Designing a minibinder against the DjlA N-terminal domain

The target was a bacterial co-chaperone DjlA N-terminal domain-containing protein, and the starting design was a helical minibinder of 83 residues.

Target sequence: MLGNIKRFFEKSITGRKISSGVTSEKVTEEGLKLATAALLIEITRADRHVKEEERDVVIRALRKSFDLTESEVDELIILAEEEVKEATSLFQFTHLIDKGFSYEKKKEVIRHLWQVALSDDETEKHEVHLIRKVAELLHVSHSDFIAGKQEARKLRAQELQDL

Starting design: SRREPMRAAGQEFIERAEEMLRIVDENEELDEEEREDERAEAENYLRVGRILKRDGSISDREIDELGLYRIRYALWEWEREQQ

On binder helix 1, R16 paired with target E136, while E19, M20 and I23 gathered around target H142. Loop residue L30 rested on target I146. Helix 2 offered the acidic E34, D37 and E38 to target lysines and arginines, and its Y45 hydrogen-bonded to target E136. L66 on helix 3 met target K133, and the aromatic Y69, Y73 and W76 of helix 4 covered the region around target F91. All structures and effects described here came from computational prediction and assessment of the interface, not from measurement.

1. E29K+E38R+Y69S lowered the predicted affinity. The variant could not be placed reliably on the target. Binder E38 had formed a salt bridge with target R132, which an arginine would probably repel, and serine would give up most of Y69's packing against target L90, F91 and L137. Either change could have contributed.

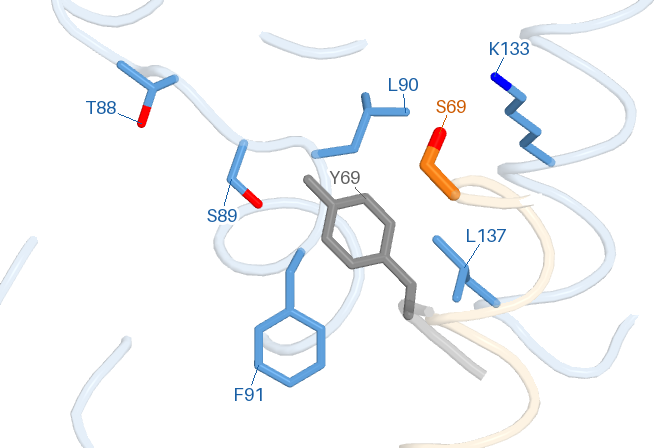
Y69S overlaid on the baseline pose near target L90, F91 and L137, with the old side chain gray, the new one orange and target residues blue. Each close-up shows one of several predicted models, with close polar atoms joined by dashes; the text counts only contacts that most of the models share.

2. L66Q+R70D gave a poorer predicted binder, with no dependable bound arrangement. Binder L66 had leaned on target K133, and R70 had grazed target E136 and L137. Glutamine may suit the lysine's hydrocarbon stem less well than leucine, while aspartate would put negative charge near the target glutamate.

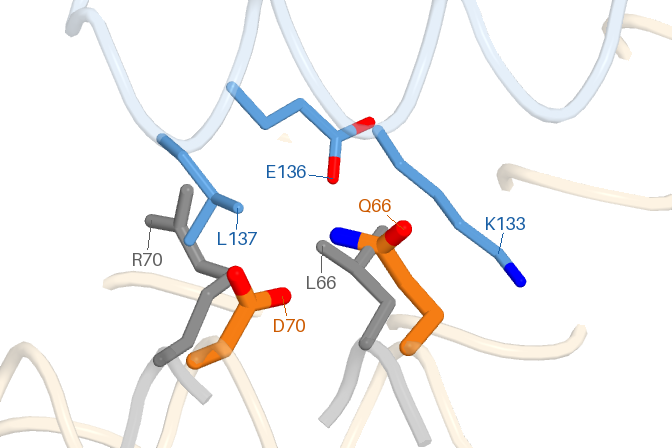
L66Q+R70D superimposed on the baseline pose, beside target K133, E136 and L137.

3. L30F+E38R+E41L was predicted to be harmful, and the binder's position became uncertain. Binder E38 and E41 had both contacted target R132, so that arginine lost two acidic neighbors and was offered a like charge. The effect of the larger ring replacing L30 beside target I146 could not be separated out.

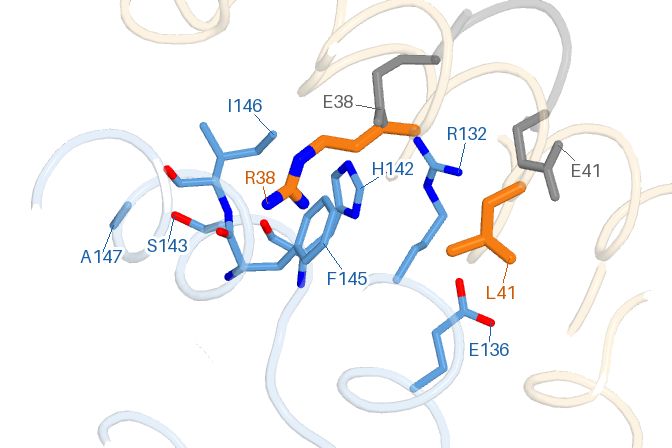
E38R+E41L laid over the baseline pose, near target R132, E136 and H142.

4. With E41H alone, predicted affinity decreased. Binder E41 had lain against target R132, and the histidine variant had no trustworthy placement. This suggested that a flexible, negatively charged side chain suited the arginine's surroundings even without a formal salt bridge.

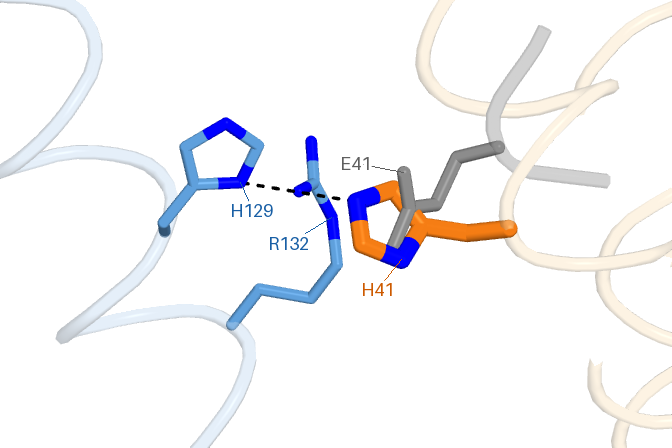
E41H beside target H129 and R132.

5. L66F increased the predicted affinity greatly and became the baseline. The phenylalanine kept leucine's contact with target K133 and also reached target L137, so the larger ring plausibly buried more nonpolar surface. Elsewhere, binder D37 gained packing with target K125, a hydrogen bond to target H129 and a salt bridge with target R132, while binder R16 lost its salt bridge. The gain belonged to this one mutation, though perhaps partly through those distant adjustments.

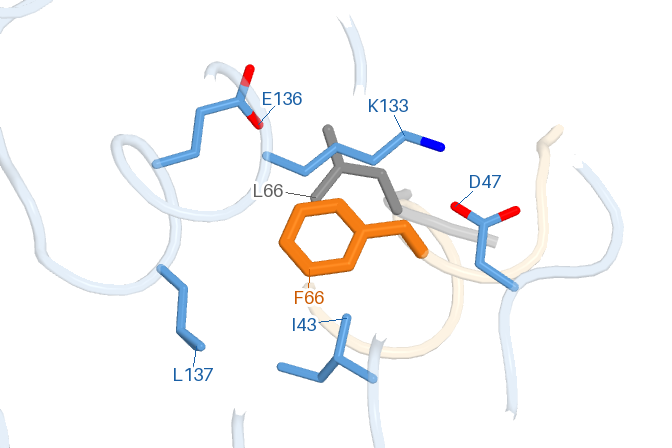
L66F near target K133 and L137, with the previous binder laid onto the new pose.

6. R16Q+Y69L made a much poorer predicted binder, whose contacts could not be assigned. Binder R16 had touched target E136 and H142 and hydrogen-bonded to the backbone of target V140, which the shorter glutamine might not reach. Leucine remained hydrophobic but lacked both Y69's ring, which had met target F91, and its hydroxyl, which could bond to target T94.

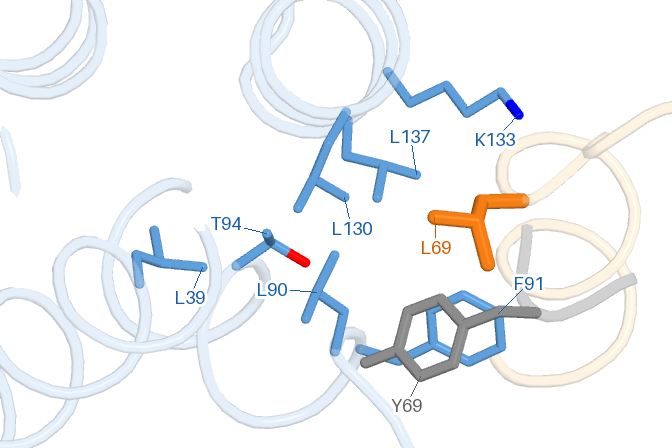
Y69L among target L90, F91, T94 and L137.

7. For M20T+E38Q+R72W, predicted affinity was far lower, and no clear binding mode emerged. Threonine shortened the binder side chain lying against target H142, glutamine removed the charge paired with target R132, and tryptophan added bulk beside target F91. Any of these might have unsettled the interface.

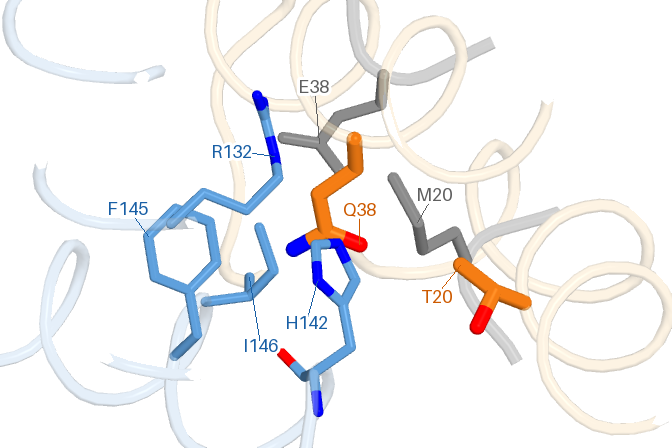
M20T+E38Q overlaid on the baseline pose, with target R132 and H142.

8. E29S+E33Q+R72L was predicted to be helpful, and all three mutations joined L66F in the baseline. Binder S29 hydrogen-bonded to target Q150, where glutamate had only packed. L72 kept the contact with target F91, offering that ring a nonpolar partner, while Q33, like E33, made no lasting contact. Binder Y69 gained packing and a backbone hydrogen bond at target A46, Y45 reached target R132, and D37 lost its recently gained interactions. No single mutation could be credited.

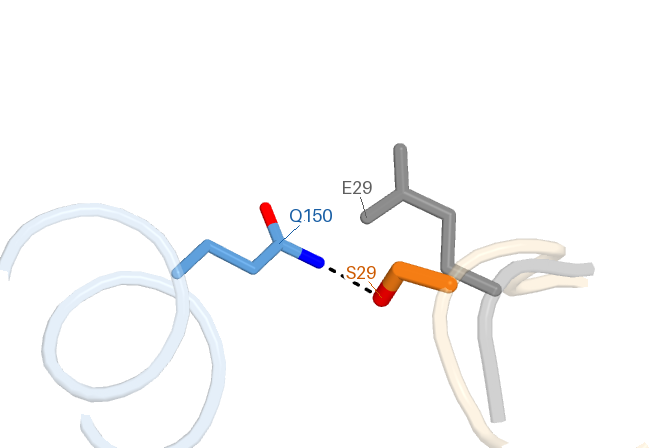
E29S next to target Q150.

9. Y45M alone sharply decreased the predicted affinity and left the complex poorly defined. The binder's tyrosine had lain against target R132 and E136 and hydrogen-bonded to the latter. Methionine has neither a rigid ring nor a side-chain hydrogen-bond donor, so one or both features probably mattered here.

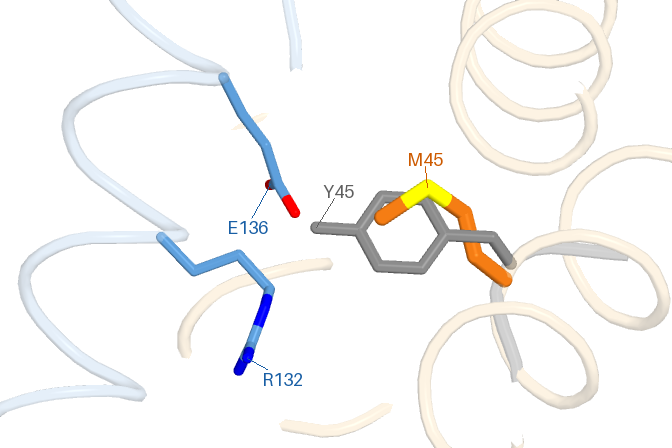
Y45M superimposed on the baseline pose, beside target R132 and E136.

10. I23V+L72E had lower predicted affinity. Both positions kept their partners: binder V23 still met target H142 and S143, and E72 still met target F91. Valine may have filled its site less fully, and a carboxylate is generally a poor match for an aromatic face. Other contacts shifted both ways, with binder R16 regaining its salt bridge and Y69 losing target A46, so the contacts did not settle the cause.

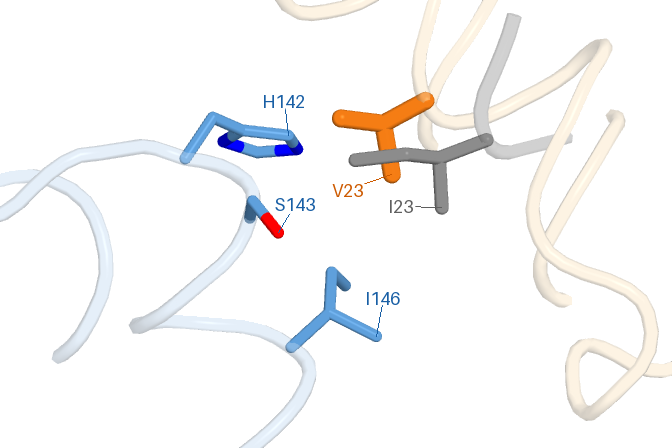
I23V with target H142, S143 and I146.

11. Y45W+Y73F was predicted to be very harmful, yielding no reliable complex. Tryptophan can donate a hydrogen bond, but its size and geometry may have fitted poorly beside target E136. Binder Y73 had contacted target F91, T94, H95 and L137 and hydrogen-bonded to target D98, and phenylalanine lacked the hydroxyl for that bond.

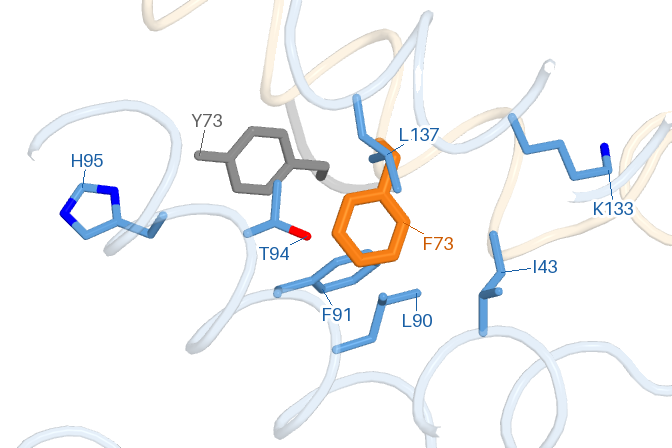
Y73F laid over the baseline pose, near target F91, T94, H95 and L137.

12. Predicted affinity fell steeply with E38P+L68Q+Y69F, and the binder's placement was unresolved. Proline removed E38's means of bonding to target R132 and H142, and could also have distorted helix 2. Binder L68 had no persistent target partner, while Y69F removed the hydroxyl available to the backbone of target A46 and D47. The three effects were confounded.

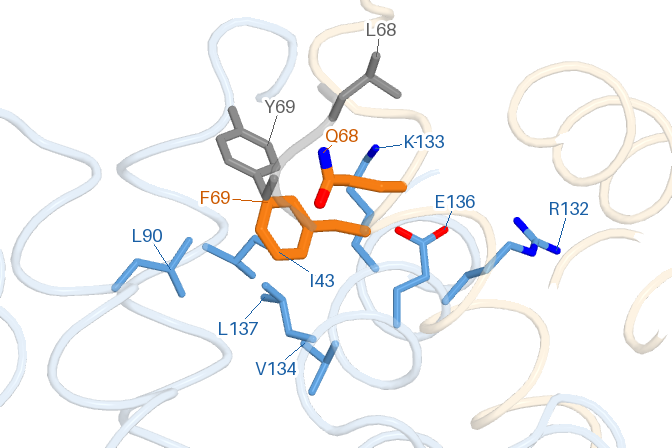
L68Q+Y69F overlaid on the baseline pose, near target I43, L90, K133 and L137.

13. E12A+L30D+E65L was a far poorer predicted binder, without a credible bound position. L30D would set a charge against the hydrophobic target I146, a plausible penalty. Binder E12 had only brushed target H139, and E65 had bonded to target H49 through its own backbone, so the cost of replacing those side chains was less evident.

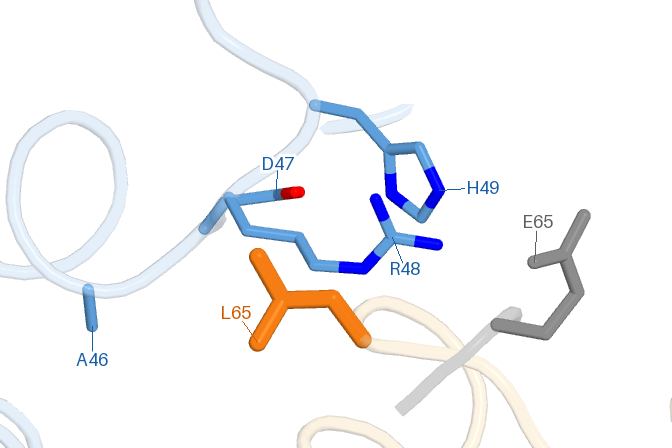
E65L superimposed on the baseline pose, beside target D47, R48 and H49.

14. E41R+E65N+L68Y greatly reduced the predicted affinity. The new contacts could not be established, but binder R41 would have faced the like-charged target R132, consistent with a preference for acid at this position. Changing E65 near target H49, or enlarging the loop residue L68, may also have contributed.

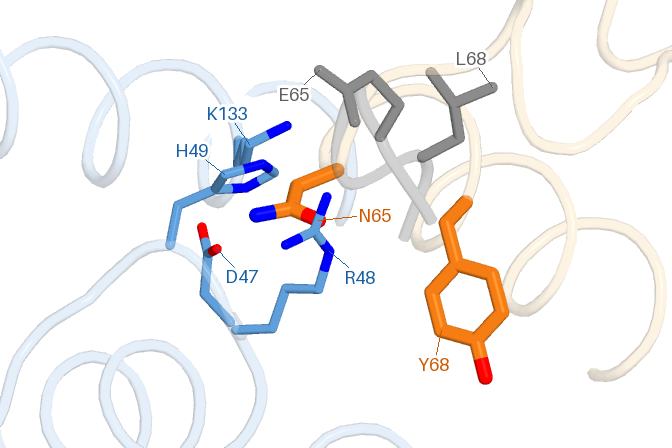
E65N+L68Y laid over the baseline pose, with target D47, H49 and K133.

15. With Y45H+Y69F, predicted affinity was higher, and both mutations entered the baseline. Binder H45 preserved the hydrogen bond to target E136, something methionine could not have done. F69 gave up tyrosine's backbone bonds but added target I43, F91 and L137 to its packing partners, suggesting that the ring sat better in this hydrophobic pocket without a hydroxyl. Binder E41 also gained a salt bridge with target R132. Y69F had been part of design 12 as well, a reminder that a losing combination does not rule out each of its members.

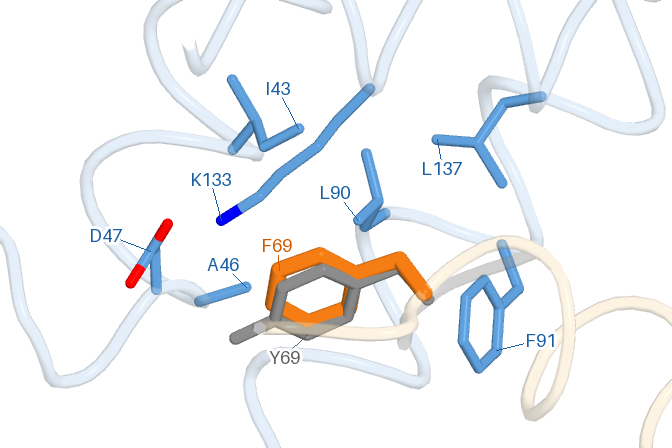
Y69F among target I43, A46, L90, F91 and L137.

16. E65D+F69Y lowered the predicted affinity substantially. Binder D65 lost the backbone bond to target H49 and sat close to the like-charged target D47, and binder D64 lost its bond to target H49 too. The restored tyrosine hydrogen-bonded to target T94 and the backbone of target L90, but lacked phenylalanine's contacts with target A46, D47 and K133. The new bonds apparently did not offset the repulsion and lost contacts.

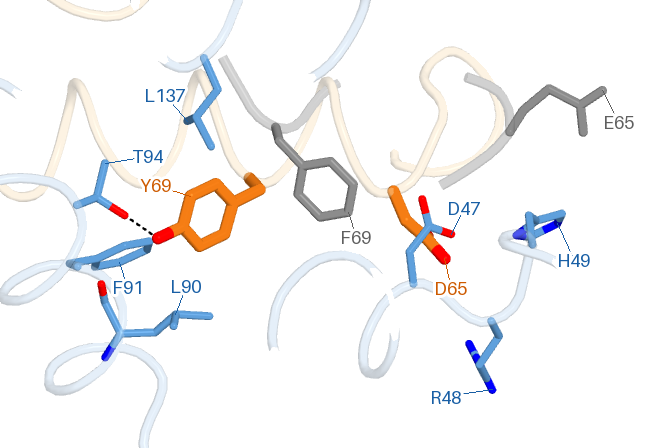
E65D+F69Y with target D47, H49, L90 and T94.

17. E38K+R70K was predicted to be strongly harmful, and no convincing complex resulted. Lysine reversed the binder's charge opposite target R132. R70K kept its charge, but lost the broad guanidinium group of a side chain that had lain against target E136 and hydrogen-bonded to target H139.

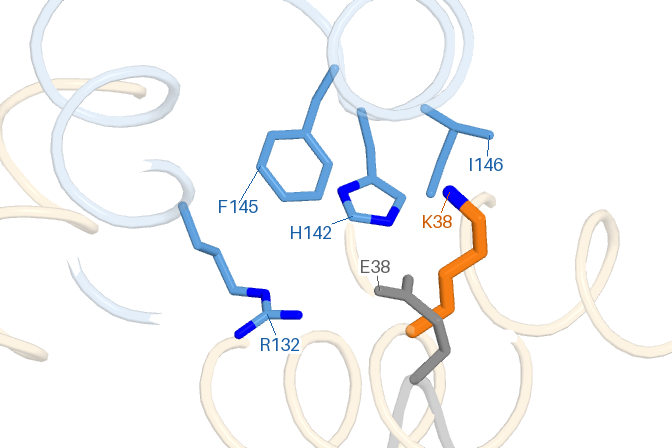
E38K overlaid on the baseline pose, near target R132 and H142.

18. L30G+R80L left the predicted affinity much lower. Binder L80 made fuller contact with target H95 than arginine had, but G30 lost target I146 and may have loosened the loop. The salt bridge from binder E41 to target R132 and the hydrogen bond from binder Y73 to target D98 also disappeared. These losses probably outweighed the added packing.

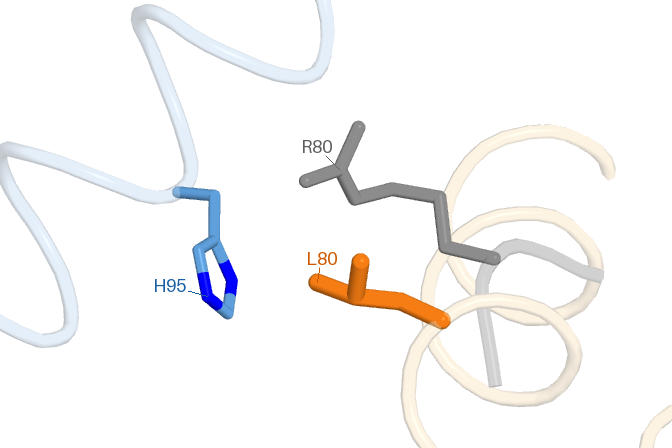
R80L beside target H95.

The best design overall was design 15, carrying E29S+E33Q+Y45H+L66F+Y69F+R72L. It was a far better predicted binder than the start, with a confidently modelled interface.

Final design: SRREPMRAAGQEFIERAEEMLRIVDENESLDEQEREDERAEAENHLRVGRILKRDGSISDREIDEFGLFRILYALWEWEREQQ

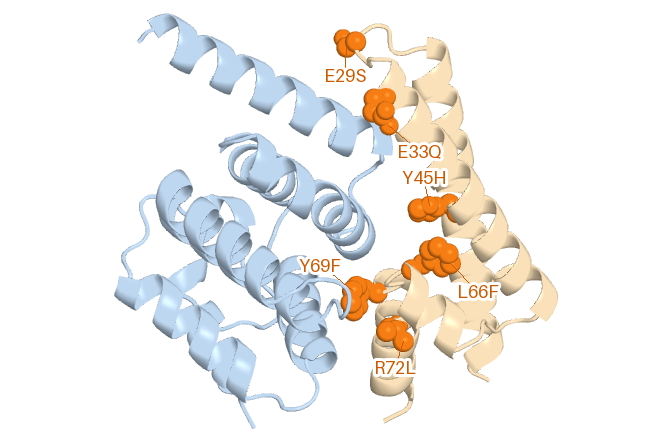
The whole final complex, with the target pale blue, the binder pale orange and side chains that differ from the start as orange spheres.

The predictions favored nonpolar rings at the target patch formed by I43, L90, F91 and L137. Phenylalanine at binder position 66 was the only gain isolated by a single mutation, although it was not among the final design's main contacts. There, binder F69 occupied the pocket, while L72, Y73 and W76 surrounded target F91, with Y73 also bonding to target D98.

Around that patch, the predictions favored glutamates at binder positions 38 and 41 facing target R132, and a modest-sized, hydrogen-bonding ring, histidine or tyrosine, at 45 facing target E136. The best design also kept binder R16, E19, M20 and I23 around target H142, L30 on target I146, E34 paired with target K149 and R153, the backbone of D64 and E65 bonded to target H49, and R70 bonded to target H139. They disfavored positive charge opposite target R132, an acid close to target D47 or F91, a non-aromatic residue at binder position 45 or 69, and loss of the hydrophobic side chain at 30. Most of these cautions rested on combined mutations, so they were less certain than the single-mutation evidence at binder positions 41, 45 and 66.